# A nanobody against a bacterial DUF1877 family protein

A methionine on one of the target's helices is the landmark of this site, touched in the starting model by CDR1, CDR3 and the nanobody framework. The target is a bacterial DUF1877 family protein, and the binder is a 121-residue nanobody. All structures and outcomes here are computed predictions, not measurements, and only experiments could confirm them.

Target sequence: MGIYCLFRPTKEEEAEKIRQNPDLTASLFYISPEIVRDDVYSIEKAWDNLHLLLTGEYTGIYCDNPGETPLEKAIMGGEEIGEALDYGPPRWLTPSEVVEILNVLSEISEKDLAKRVNDAFLAMTDLSYRNEKDVISYLTWAFTTMRDYYKLAADNAQGMLIMLS

Starting nanobody: QVQLVESGGGSVQAGGSLRLSCAASGYTDSISFMAWFRQAPGKGDERVAVIKTSSGITNYADSVKGRFTISQDNAKNTVYLQMNSLKPEDTALYYCASVSYKGGEWLKTNWGQGTQVTVSS

Structure prediction before any mutation:
């Protein structure tokens, strides 16, 4: 049982709707309690270890230190918006922040990312029991998938909603 | 080079408490993280708790959440592990480690030799 990190490329006017009417928050992510909308994307449980890999920062369900750099914002940034659901409210990133984040994510190659997954990193995670190759595969998948979500949003001049589920 | 020396281990009855210390010396400015690990007889290593020294942000293994607390005294280059509500399953060699992180690179620095904790039922 784990917590998923969800991303929704979202237009500013749609984000404004949940700012003005927080009761609508869940409807931007779910069709029903068990079914996530087709325009909502996931990096599954990878979010906290990927954040640590990229930034050197630990985080938790209730982010006490969202960070200031675009790289730190990619998973744990944005202003809280709408209403809190099971693991807090969504966080909103503006279209300009999305572009800024995409730019820094694009500067990291998959090869560079894989090199970061070493014994020192693994010792600082809850993944130390897994072999290094499996961790590299999982975190590389999560990284490239998240970068693709940011590219999708940027290409459509959208912001991003991020929510732990 | 960084040297790590643990202290504070011993024997205690189940339900009791112990406080471990890990003193760092040498090139301590390079340290980004300090962590406590344990190795029970016949088992692999488990990371118990970690603290980022610059921010004080911590992370714990599920097996110890709510019972163990990692803390630091940066003036003394020392981290502590307060262990409360101890169980026989907590019996292990406890040791600390330091890790450097710089610009996206994870660099392992040093391991301590450990201090024994024994919890009897």

Numbering is sequential along each chain and follows no antibody scheme. The methionine is target Met124. Beside it lie the target's helical Leu52 to Thr55, Ala120 and Phe121, and its loop residues Gly56, Glu57 and Tyr58. Each round mutates the incumbent, the best nanobody so far, and is compared with it.

## The surface around target Gly56

Round 1 combines Phe33Trp, Val50Ile and Tyr101Gly. In CDR1, Phe33 packs on target Gly56, Tyr58 and Met124, while Val50 of CDR2 meets Tyr58. In CDR3, Tyr101 covers target Thr55 and Gly56 and hydrogen bonds to the Leu54 backbone. The calculation strongly disfavors the set and yields no reliable complex. Crowding near target Tyr58 or removal of the ring at 101 could be responsible.

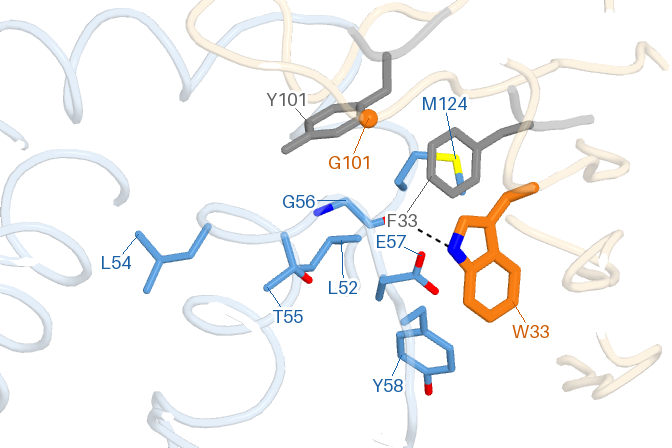
Phe33Trp and Tyr101Gly, old side chains in gray and new in orange, with target residues including Gly56, Tyr58 and Met124 in blue. Dashes in these pictures mark polar contacts in a single prediction; the text follows the consensus of the predictions, so the two can differ.

Round 2 tries Lys52Asn, Tyr101Met and Gly104Phe. Besides the Tyr101 contacts, this involves Lys52, which forms a salt bridge with target Glu57 and bonds to the Gly56 backbone, and Gly104, whose backbone bonds to target Arg116. The result is a predicted loss. Asn52 hydrogen bonds to Glu57 without pairing charges, and Met101 only grazes Gly56. Phe104 reaches target Leu54, Thr55, Leu71 and Arg116, but binder Trp106 loses touch with Leu53 and Gly56. The new packing apparently fails to make up for what is lost.

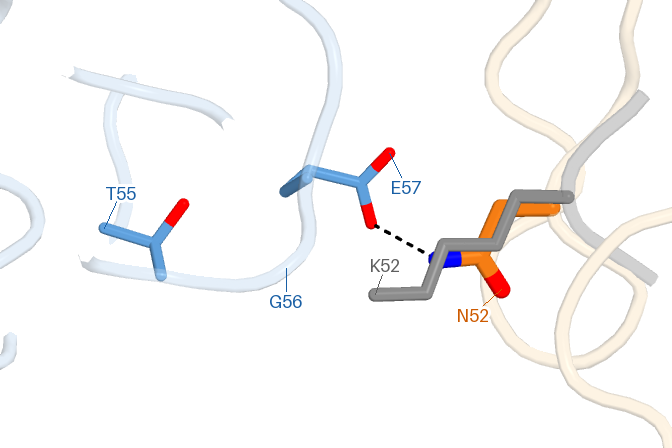
Lys52Asn with target Thr55, Gly56 and Glu57.

Round 3 brings Lys52Arg, Val99Thr and Tyr101Leu. Lys52 and Tyr101 both touch target Gly56, and Val99 of CDR3 rests on target Met124. The modelled interaction gets weaker, and the binder's placement is uncertain. Arginine keeps the charge, so its shape, the added polarity at 99 or the missing ring may be the cause.

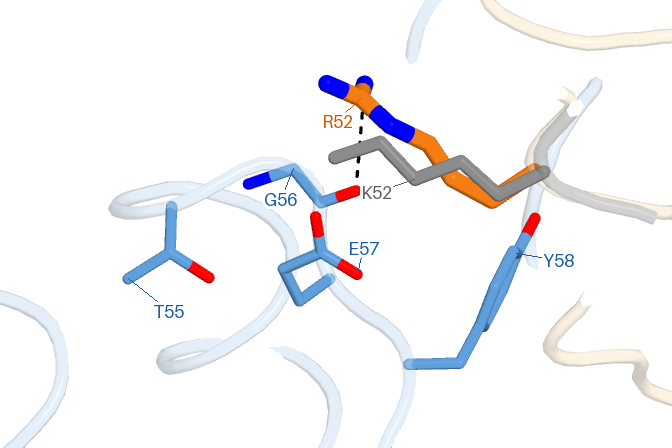
Lys52Arg with target Thr55 through Tyr58.

Round 4 makes Tyr101Lys alone, replacing the ring over target Thr55 and Gly56. It is predicted to be deleterious, with no dependable structure to inspect. Target Gly56 leaves its backbone exposed, and a flexible, charged chain probably covers that flat spot poorly.

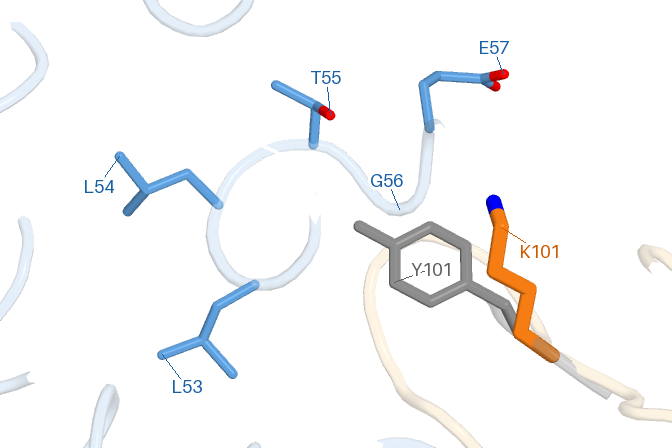
Tyr101Lys with target Leu53 through Glu57.

Round 5, Tyr101Phe, removes just the hydroxyl from the side chain that bonds to the target Leu54 backbone. This is a predicted gain, and Phe101 enters the incumbent. The hydrogen bond disappears while packing on Thr55 and Gly56 remains, suggesting that the ring is the useful part.

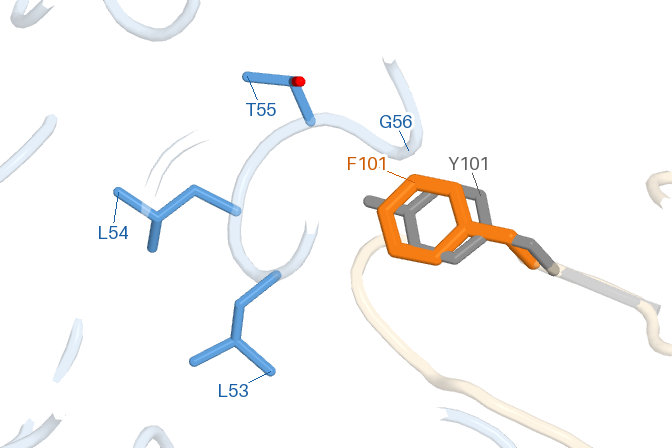
Tyr101Phe with target Leu53 through Gly56.

## CDR3 and the neighboring loops

Round 6 introduces Gly103Asn at a CDR3 position with no lasting target contact. It is predicted to be neutral, so glycine stays. Asn103 also finds no partner, which probably explains the result, although binder Arg47 picks up a hydrogen bond to target Tyr58.

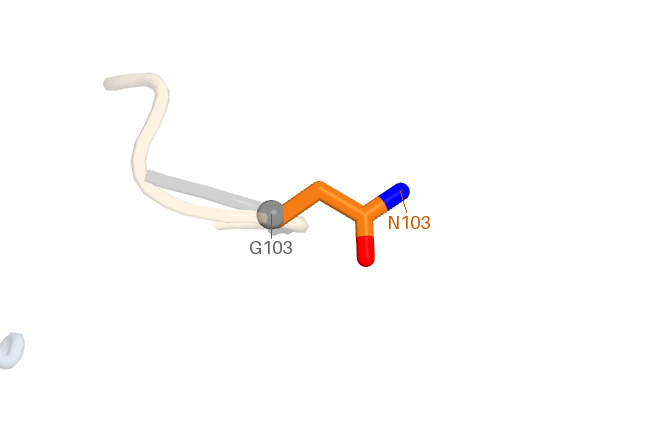
Gly103Asn, with no target residue near enough to be drawn.

Round 7 joins Lys52Arg, Phe101Gly and Trp106Phe. Lys52 and Phe101 both contact target Gly56. Trp106 sits among target Leu52, Leu53, Gly56, Ala120, Phe121 and Met124, hydrogen bonding to the Leu53 backbone and, through its own backbone, to Asn118. A large predicted loss follows, without a credible binding mode. Three partners of Gly56 change at once, so no single mutation can be blamed.

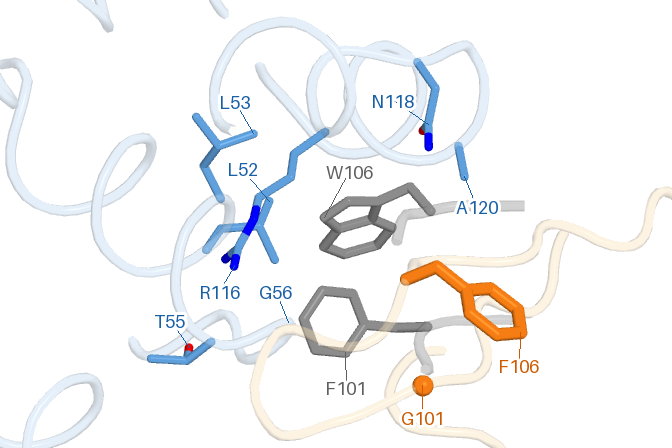
Trp106Phe and Phe101Gly with target residues including Leu52, Gly56 and Ala120.

Round 8 tests Phe33Trp, Lys52Arg and Phe101Leu. All the old side chains touch target Gly56, and Phe33 also reaches Leu52, Tyr58 and Met124. The modelled interaction gets much weaker, and the complex is poorly defined. Larger residues at 33 and 52 may not fit, or leucine may be a poor substitute for the ring.

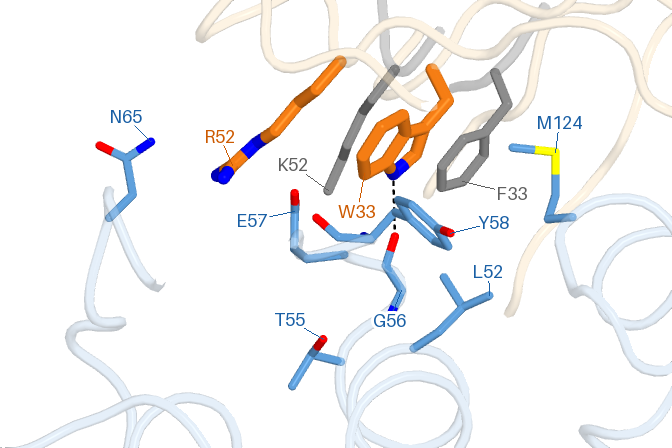
Phe33Trp and Lys52Arg with target residues including Gly56, Glu57, Tyr58 and Met124.

## The rim near target Glu57, Ala120 and Arg116

Round 9 consists of Ile57Arg, Glu105Ile and Leu107Thr. Binder Ile57 brushes target Glu57 and Tyr58, Glu105 has no consistent partner, and Leu107 skims target Ala120. The calculation favors the set, and all three are carried forward. Arg57 forms a salt bridge with Glu57, bonds to the Tyr58 backbone and packs on target Asn65, while binder Val50 gains contact with Met124. Ile105 and Thr107 make no new contacts. A positive charge beside the acidic loop is a plausible explanation, but it is not tested alone.

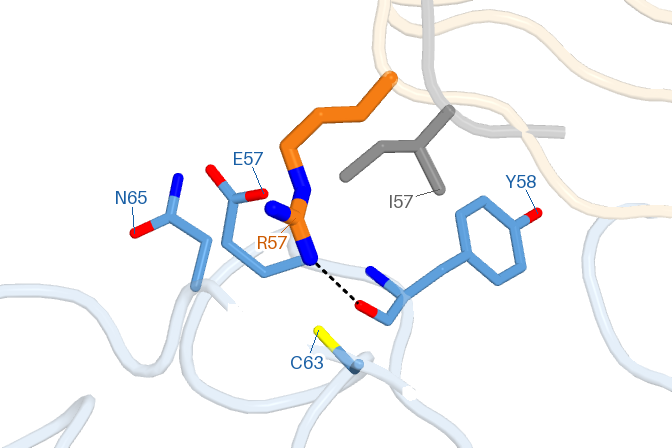
Ile57Arg with target Glu57, Tyr58, Cys63 and Asn65.

In round 10, Lys108Val replaces a CDR3 lysine lying against target Ala120. The mutation is predicted to be beneficial and is kept. Val108 holds the same contact and binder Ile105 now packs on target Arg116, though Trp106 loses its bond to the Leu53 backbone. A compact, nonpolar side chain probably suits the alanine's methyl group better than a long, charged one.

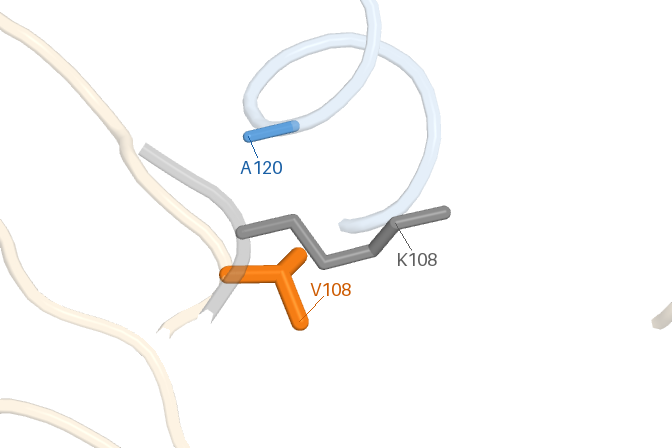
Lys108Val with target Ala120.

Round 11 makes Gly104Pro, where the glycine now only lightly touches target Leu53 and Arg116. The calculation disfavors it. Pro104 packs on Arg116, so the contacts do not explain the loss. Proline may restrict a CDR3 backbone that needs glycine's freedom.

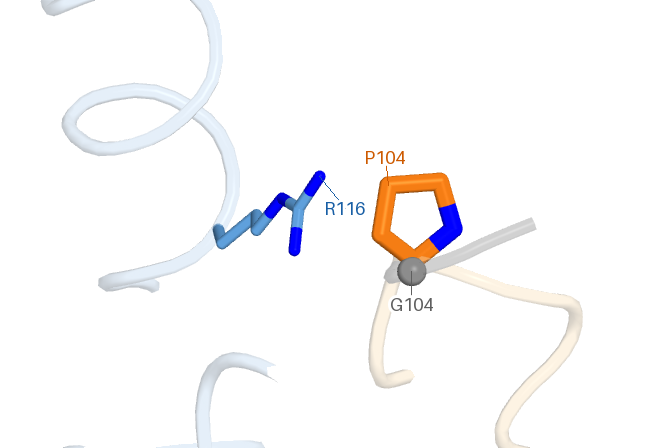
Gly104Pro with target Arg116.

## The surface from target Leu52 to Met124

Round 12, Phe101Gly, takes away the ring on target Thr55 and Gly56. The predicted loss is large. Gly101 makes no stable contact, and a new hydrogen bond from binder Ser55 to target Glu57 does not compensate. Uncovering this patch is the likely cause, and could also account for much of rounds 1 and 7.

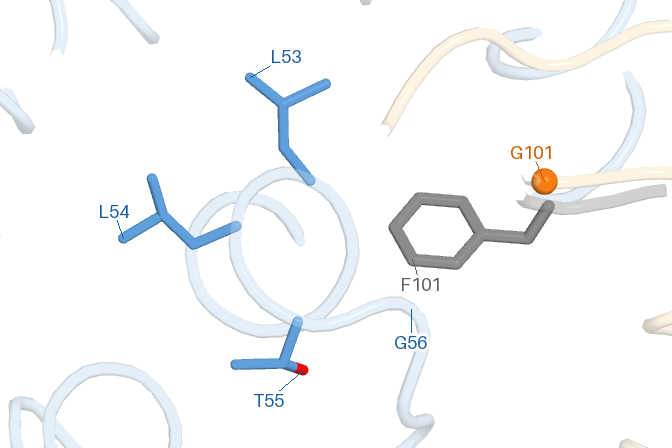
Phe101Gly with target Leu53 through Gly56.

Round 13 makes Trp106Phe on its own. The tryptophan packs on target Leu52, Gly56, Ala120, Phe121 and Met124. The modelled interaction gets stronger, making this the new incumbent. Phe106 keeps all that packing except Gly56, along with its backbone bond to target Asn118, while binder Ala35 loses contact with Met124. The smaller ring may fit the hydrophobic pocket more comfortably. In round 7, its companions may have masked this effect.

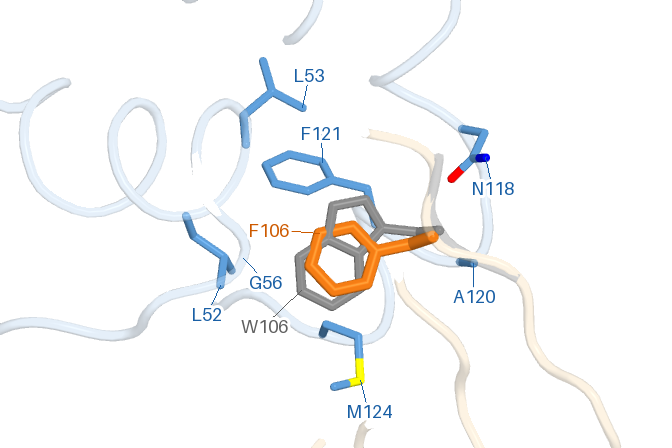
Trp106Phe with target residues including Leu52, Ala120, Phe121 and Met124.

Round 14, Phe106Ala, cuts the side chain in that pocket to a methyl group. It is predicted to be strongly deleterious. Ala106 retains the Asn118 bond and touches Ala120 but cannot reach Leu52, Phe121 or Met124. Binder Arg47 also leaves Met124 and bonds to the target Thr125 backbone. The pocket seems to need the bulk of a ring.

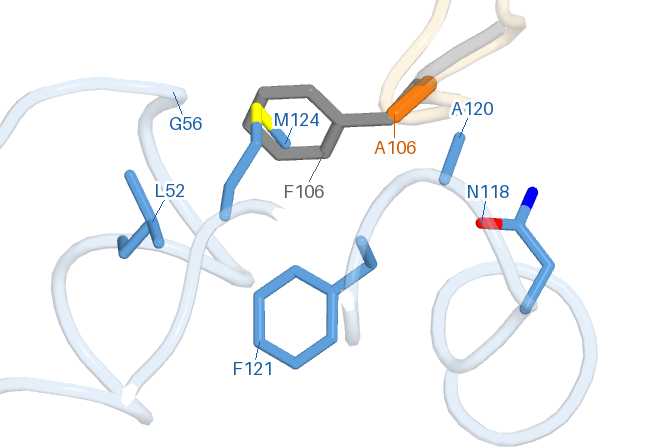
Phe106Ala with target residues including Leu52, Asn118, Phe121 and Met124.

Round 15, Phe101Tyr, returns the hydroxyl to the ring over target Thr55 and Gly56. The calculation finds little difference, and Phe101 stays. Tyr101 keeps the packing and hydrogen bonds to the target backbone from Leu53 to Gly56. These bonds may only repay the cost of shedding water, and the advantage of phenylalanine in round 5 appears to depend on context.

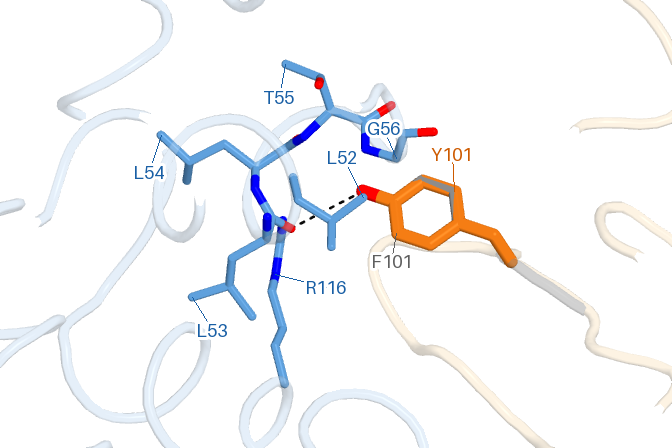
Phe101Tyr with target Leu52 through Gly56 and Arg116.

## The whole interface

The best design comes from round 13 and carries Ile57Arg, Tyr101Phe, Glu105Ile, Trp106Phe, Leu107Thr and Lys108Val. Its interface is modelled with confidence, and its predicted binding is far better than at the start.

Final nanobody: QVQLVESGGGSVQAGGSLRLSCAASGYTDSISFMAWFRQAPGKGDERVAVIKTSSGRTNYADSVKGRFTISQDNAKNTVYLQMNSLKPEDTALYYCASVSFKGGIFTVTNWGQGTQVTVSS

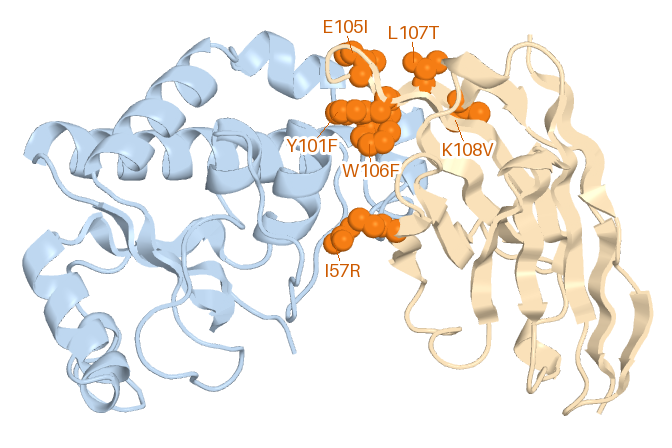
The final complex, target in pale blue and binder in pale orange, with side chains that differ from the start as orange spheres.

The predictions favor two aromatic anchors in CDR3. Position 106 fills the pocket of target Leu52, Ala120, Phe121 and Met124, where phenylalanine beats tryptophan. Position 101 covers target Thr55 and Gly56, with phenylalanine at least as good as tyrosine. A small nonpolar residue at 108 suits target Ala120.

Binder Phe33, Arg47, Val50 and Val99 surround target Met124, and Lys52 pairs with target Glu57. These stay throughout, though none is mutated alone. Arg57 belongs to a favored set, but in the final model it only packs on target Asn65, so its salt bridge is uncertain.

The calculations argue against glycine or lysine at 101, alanine at 106 and proline at 104. Tryptophan at 33 and arginine at 52 appear only in disfavored combinations that also remove the ring at 101, so their own effects remain unknown.